Researcher: The target is Arabidopsis thaliana HCS1, the chloroplastic biotin--protein ligase 1. Its site combines an exposed strand with neighbouring helical and loop residues.

Target sequence: AMESDASCSLVLCGKSSVETEVAKGLKNKNSLKLPDNTKVSLILESEAKNLVKDDDNSFNLSLFMNSIITHRFGRFLIWSPRLSSTHDVVSHNFSELPVGSVCVTDIQFKGRGRTKNVWESPKGCLMYSFTLEMEDGRVVPLIQYVVSLAVTEAVKDVCDKKGLPYIDVKIKWPNDLYVNGLKVGGILCTSTYRSKKFNVSVGVGLNVDNGQPTTCLNAVLKGMAPESNLLKREEILGAFFHKFEKFFDLFMDQGFKSLEELYYRTWLHSEQRVIVEDKVEDQVVQNVVTIQGLTSSGYLLAVGDDNQMYELHPDGNSFDFFKGLVRRKI

Starting minibinder, 86 residues: MTIKITFKIEAMKMEIEIEITVSDPEELAEIFRELLELAEKFGADEVEIEVRVEENGKTYKFTIKVSDPEEALRILEEIIKLIKEL

Predicted starting complex, target first:
Amino acid sequence: AMESDASCSLVLCGKSSVETEVAKGLKNKNSLKLPDNTKVSLILESEAKNLVKDDDNSFNLSLFMNSIITHRFGRFLIWSPRLSSTHDVVSHNFSELPVGSVCVTDIQFKGRGRTKNVWESPKGCLMYSFTLEMEDGRVVPLIQYVVSLAVTEAVKDVCDKKGLPYIDVKIKWPNDLYVNGLKVGGILCTSTYRSKKFNVSVGVGLNVDNGQPTTCLNAVLKGMAPESNLLKREEILGAFFHKFEKFFDLFMDQGFKSLEELYYRTWLHSEQRVIVEDKVEDQVVQNVVTIQGLTSSGYLLAVGDDNQMYELHPDGNSFDFFKGLVRRKI
Amino acid sequence: MTIKITFKIEAMKMEIEIEITVSDPEELAEIFRELLELAEKFGADEVEIEVRVEENGKTYKFTIKVSDPEEALRILEEIIKLIKEL
């Protein structure tokens, strides 16, 4: 028998009849596209028997949708067993999708089906991307802090509701999540400005049940309570959108200040003392500063021994990103 | 003449992109000034600007990636001069 073209199948799932009609419209128009000439097949959840498998490792669409209580975010879901990037799905199709749509995959690979070798992530990682809109560009970069807070609070909430021990997920500036000194997640945000609005696409990777390359939440949980129920990706994602929608509304209404106290409780950098450099004429002088929090722009706020306030612009790509850092007096 | 400007900055590891399309090169100087002012408001360390010009079935592309706003403006003024000569 002839094999069909290898293609990316996107399963569309709506929370209610409103979202389900959107899914039907998208399928009928075949209106979603991916970069690099990847062929896309759109499939309604009701048609997706062969792709929505009854094994423990596949994302459970019904479990997720039953958990959704939000009014905007997470109500329209796009799922595929394999994707090169959930972020590309929502960002390249932003105008075609309801704002707040989420794309989830079980396996994310690199190379996008070209001549490159394919690299696949371990199954069990919660990998998702979703969309939002903002109007004030000055606060757009702060959205990634709202997202990271919502992730940490979602993990806490699921653990509390299931009677599980606390997993202490910490935030490393600007967009990494850690447990016990090991990275368990990361956040990627991009934005495009169009029609007086910033279209924001948010990608999140969270090690829930994958064994490698570092640690995952269920591995930590097994070490703490070996006979406990394990965390499911669907439960965490549902809790994420519940927390995020509430935090996003606070953020848009009152600014990030409304979330700061809760954010700093999970932040790795509270009261961190670092050595920074001043450039006076052509000389470099080393000084000690203490990190206080975030500036209004989203960079690091620090206080020197001279009681002056400074803004630090570290690279953010390395664990020790303060080496050689030059402070900027506010 | 169709002129498409793609402006990219990165702030706190978040990538922000602005796309603008104009037909009159006389508008470019003010547009570039406003985009560089926005980069300063975001506190961005570096900006990337691509200018794509379609004229008489030909496509011209100019790309700059700079960390100094005054150097960026000087380069962009030279790009405007080149575009006006097309």

Modeller: The structures are computed rather than measured, so every binding effect drawn from them is a prediction. The binder's second strand pairs with target Ser191 and Tyr193, while binder Met12, Met14 and Ile16 gather around target Pro141.

Researcher: Binder Lys41, in the first helix, has no lasting target contact. Does K41Y tighten or loosen binding?

Modeller: It is predicted to tighten greatly, and this variant becomes the reference, the design to build on and compare against. Tyr41 lies against target Arg138 and Ser297, with a backbone hydrogen bond to Arg327. The ring probably offers a broad packing surface that lysine lacks.

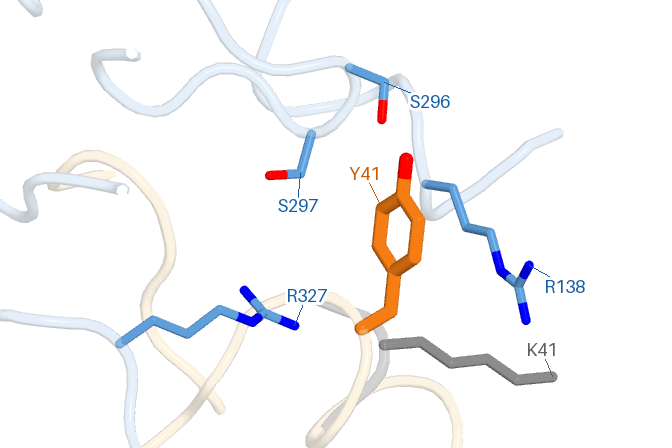
K41Y, with the old side chain gray, the new one orange, and target Arg138, Ser296, Ser297 and Arg327 blue. The close-ups each come from a single predicted structure, whose polar contacts are dashed; the discussion ignores those that don't recur across predictions.

Researcher: In that helix, Glu34 has no steady target partner, while Leu38, like Tyr41, meets target Arg138. Is E34W with L38W and Y41K harmful or helpful?

Modeller: Very harmful, the prediction says. Trp34 finds no partner, Trp38 only grazes target Gly137, and Lys41 hardly reaches Arg138. Lost packing there may be responsible, but no substitution is isolated.

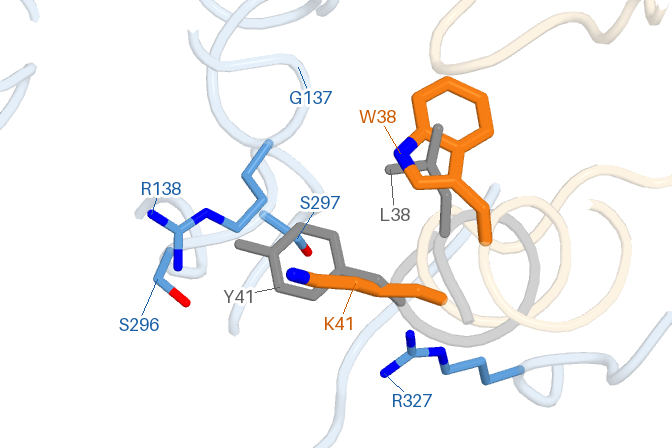
Y41K and L38W beside target Gly137, Arg138, Ser297 and Arg327.

Researcher: Binder Glu15, in the second strand, pairs backbones with target Ser191. What is the binding consequence of E15Y with E34W and Y41K?

Modeller: Greatly reduced predicted binding. The binder cannot be placed reliably, so contacts offer no explanation.

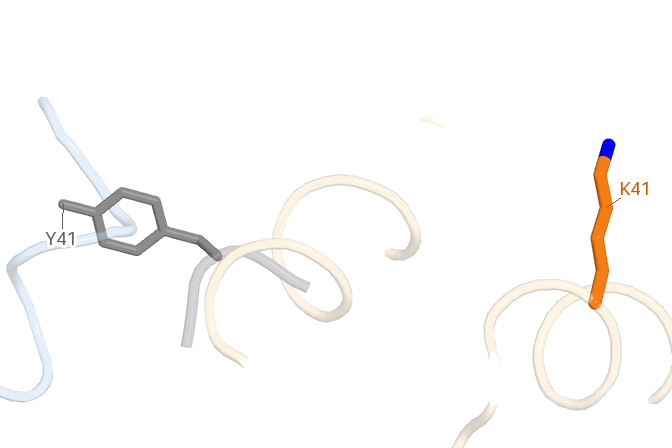
Y41K, with the old binder overlaid on the new pose.

Researcher: Leu82, in the binder's second helix, makes no regular target contact. Does L82R with E34W and Y41K lose affinity?

Modeller: Yes, computed affinity falls sharply. Trp34 reaches target Tyr193, Arg82 stays unengaged, and Lys41 retains only Arg138. Losing the tyrosine is a plausible cause, being common to all these drops, though so is E34W.

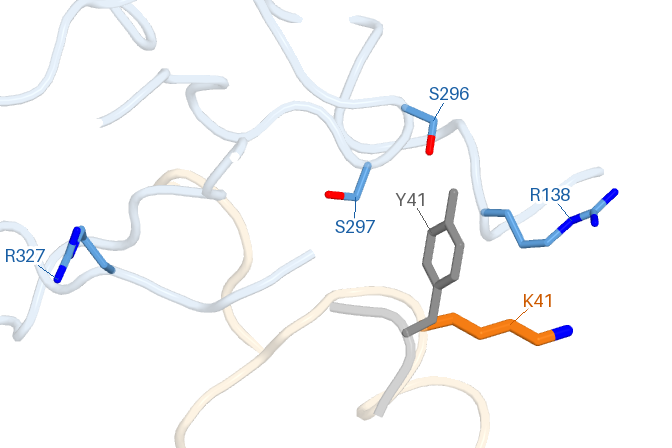
Y41K beside target Arg138, Ser296, Ser297 and Arg327.

Researcher: Suppose I order E34W alone, replacing that unengaged glutamate. Does it bind better or worse than the reference?

Modeller: Better, as modelled, and it becomes the reference. Trp34 rests on target Tyr193 and Phe198, probably covering an aromatic patch that suits glutamate poorly. That points to Y41K as the shared liability earlier.

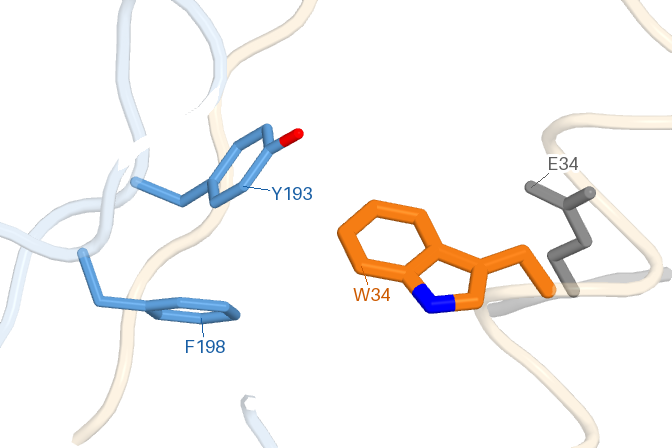
E34W beside target Tyr193 and Phe198.

Researcher: Ile18, in the binder's second strand, touches that same patch, and Tyr41 still meets target Arg138 and Ser297. Does I18L with Y41K raise, lower or preserve binding?

Modeller: It lowers predicted binding steeply. No trustworthy arrangement of the complex emerges, and the leucine's effect cannot be separated from the lysine's.

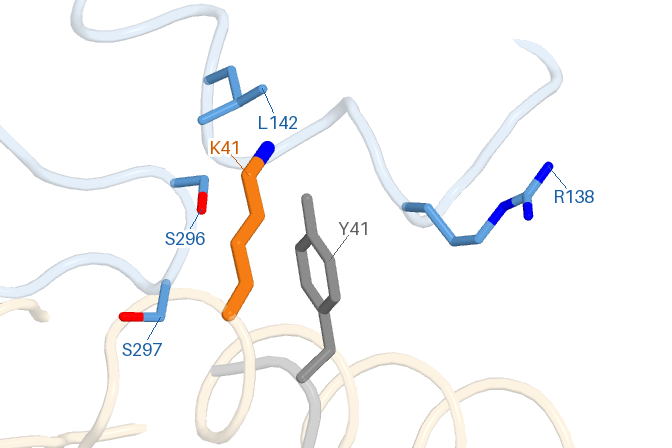
Y41K beside target Arg138, Leu142, Ser296 and Ser297.

Researcher: Lys8, in the binder's first strand, lacks a steady target partner. With K8I and Y41K, is binding tightened or loosened?

Modeller: Much loosened, by the look of the prediction. Ile8 gains no contact, Lys41 keeps target Arg138, and both it and binder Phe42 lose target Ser297. The missing ring seems the likelier cause.

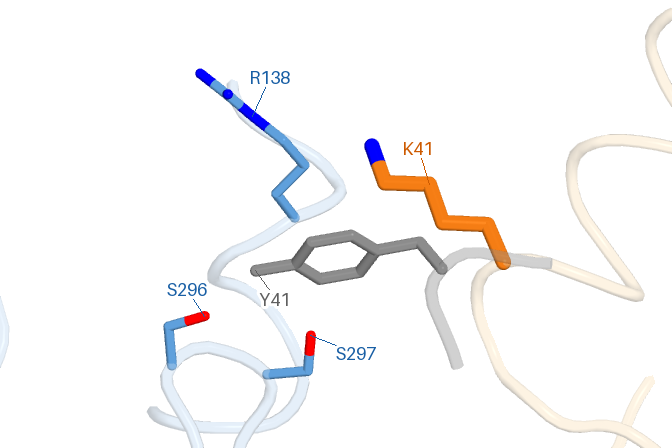
Y41K beside target Arg138, Ser296 and Ser297.

Researcher: Binder Met12, in a loop, nestles among target Pro141, Trp173, Gly298 and Tyr299, with a backbone hydrogen bond to Gln144. Does M12L with Y41K harm or help the complex?

Modeller: It is expected to harm it badly. Leu12 keeps those contacts and adds target Tyr145, while Lys41 touches Arg138 and makes a backbone hydrogen bond to Ser297. Binder Met14, Ile16 and Phe42 lose some packing. Y41K could account for the drop, leaving leucine's own effect unknown.

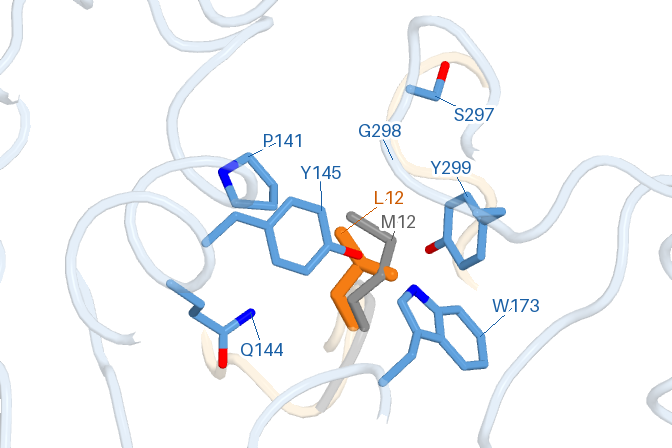
M12L among target Pro141, Gln144, Tyr145, Trp173 and Tyr299.

Researcher: Thr6, in the binder's first strand, has no lasting target contact, unlike Tyr41 against Arg138 and Ser297. Summarise the effect of T6R with Y41W.

Modeller: Essentially unaltered predicted binding, so the reference stands. Arg6 is unengaged. Trp41 contacts target Arg138, Ser296 and Ser297 and hydrogen-bonds to the Arg138 backbone. Apparently either aromatic ring serves.

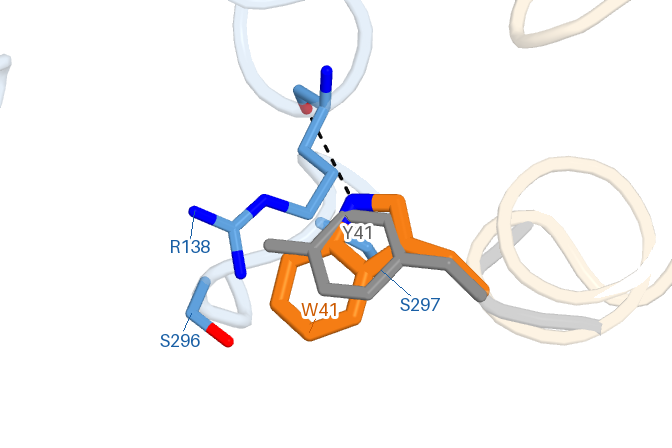
Y41W beside target Arg138, Ser296 and Ser297.

Researcher: Does the reference lose affinity if T6R and Y41W come with L82R, at that noncontacting position in the second helix?

Modeller: No, it gains slightly in computed affinity, and all three substitutions enter the reference. Trp41 makes the contacts just described, and neither new arginine engages the target. Only L82R distinguishes this from the previous variant, and its contacts don't explain the small gain.

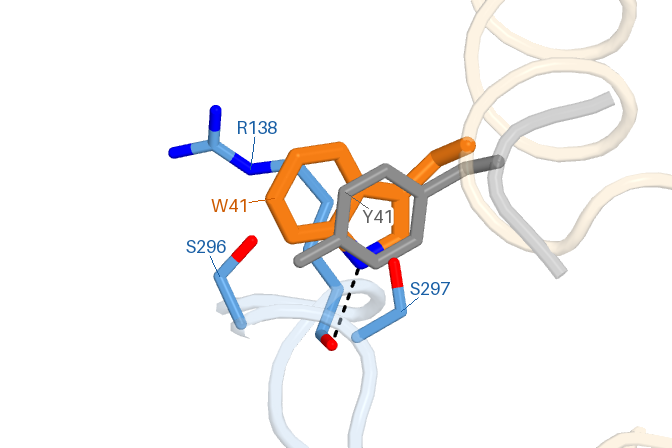
Y41W with target Arg138, Ser296 and Ser297.

Researcher: Say I order W41D, replacing the ring that meets target Arg138, Ser296 and Ser297 with an acid. Better or worse?

Modeller: Far worse in predicted binding. Asp41 touches only Arg138, and binder Glu19 loses its backbone pairing with target Tyr193. Since both lysine and aspartate fare poorly, aromatic packing probably matters more here than charge.

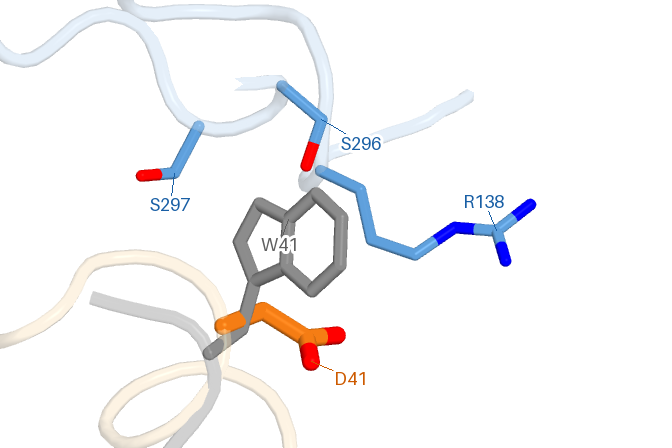
W41D beside target Arg138, Ser296 and Ser297.

Researcher: Consider M1S, R6T and E40L, at the binder's amino terminus, first strand and first helix, none in steady target contact. Do they raise, lower or preserve binding?

Modeller: They roughly preserve modelled binding, and the reference stays. The replacements also make no lasting contact, which may be why.

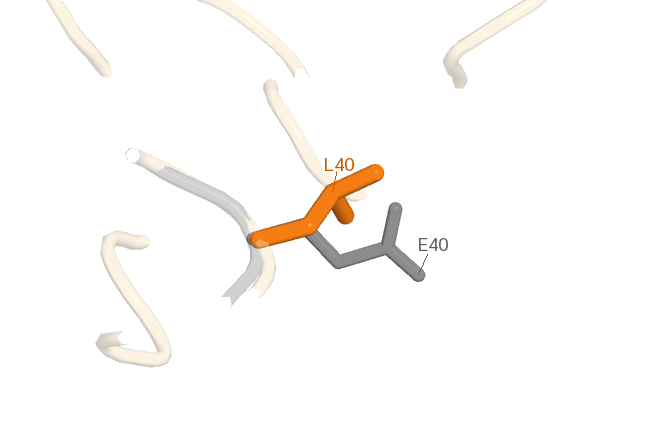
E40L, with no target residue near enough to show.

Researcher: Binder Thr21 and Arg52, in the second and third strands, have no regular target partners. Do T21E and R52E tighten or loosen binding?

Modeller: Seemingly neither, in the prediction, so they are not kept. Neither glutamate engages the target, so the added negative charge presumably matters little there.

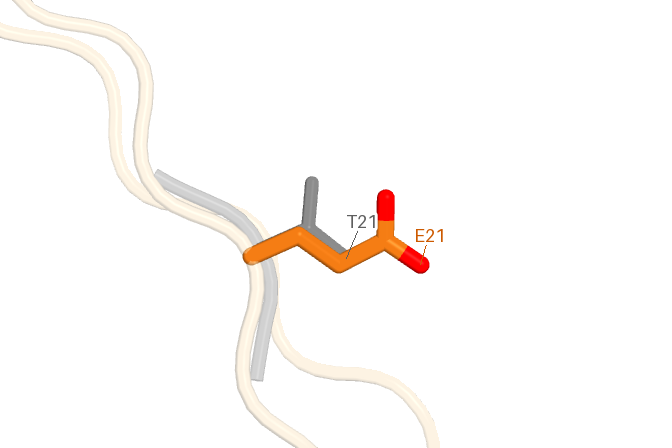
T21E, with no target residue close enough to draw.

Researcher: What is the binding consequence of just M1S and R6T, at those noncontacting positions?

Modeller: Slightly reduced predicted binding. Ser1 and Thr6 remain unengaged, so the contacts leave the dip unexplained.

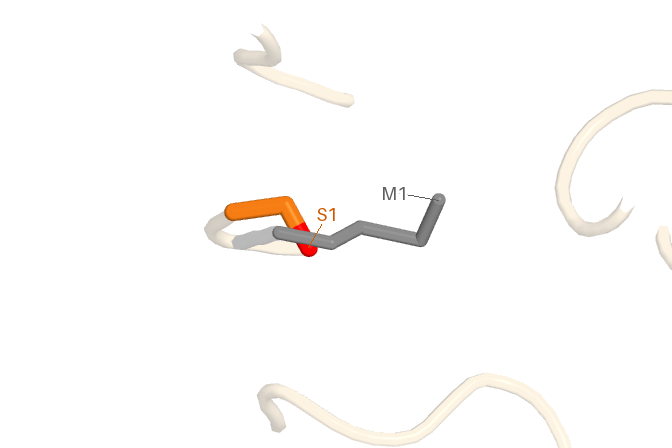
M1S, with no target residue within drawing range.

Researcher: Which design comes out best overall?

Modeller: The one carrying T6R, E34W, K41W and L82R. It is predicted to bind far better than the start, with a confidently modelled interface.

Final sequence: MTIKIRFKIEAMKMEIEIEITVSDPEELAEIFRWLLELAEWFGADEVEIEVRVEENGKTYKFTIKVSDPEEALRILEEIIKRIKEL

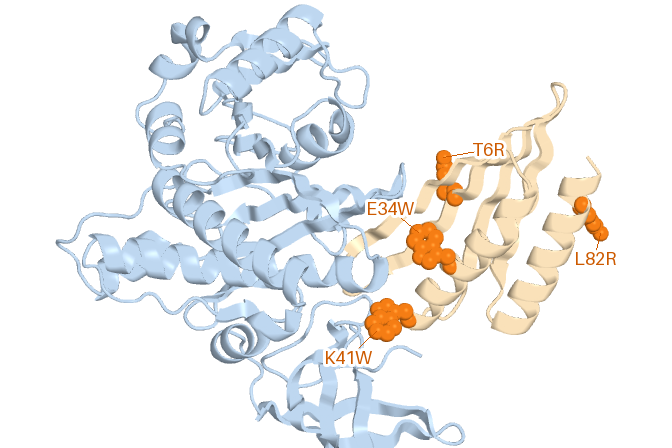
The final complex, with the target pale blue, the binder pale orange, and side chains differing from the start as orange spheres.

Researcher: What does this target want from a binder?

Modeller: The predictions favor an aromatic residue at binder position 41, tyrosine or tryptophan, against target Arg138 and Ser297, and tryptophan at 34 over target Tyr193 and Phe198. These build on an interface whose parts are not varied singly: binder Glu15, Glu17 and Glu19 pair backbones with the target strand, while hydrophobic Met12, Met14, Ile16, Ile18, Leu38 and Phe42 supply packing. The clearest thing to avoid is lysine or aspartate at 41. Substitutions without target contacts appear to shift predicted binding little.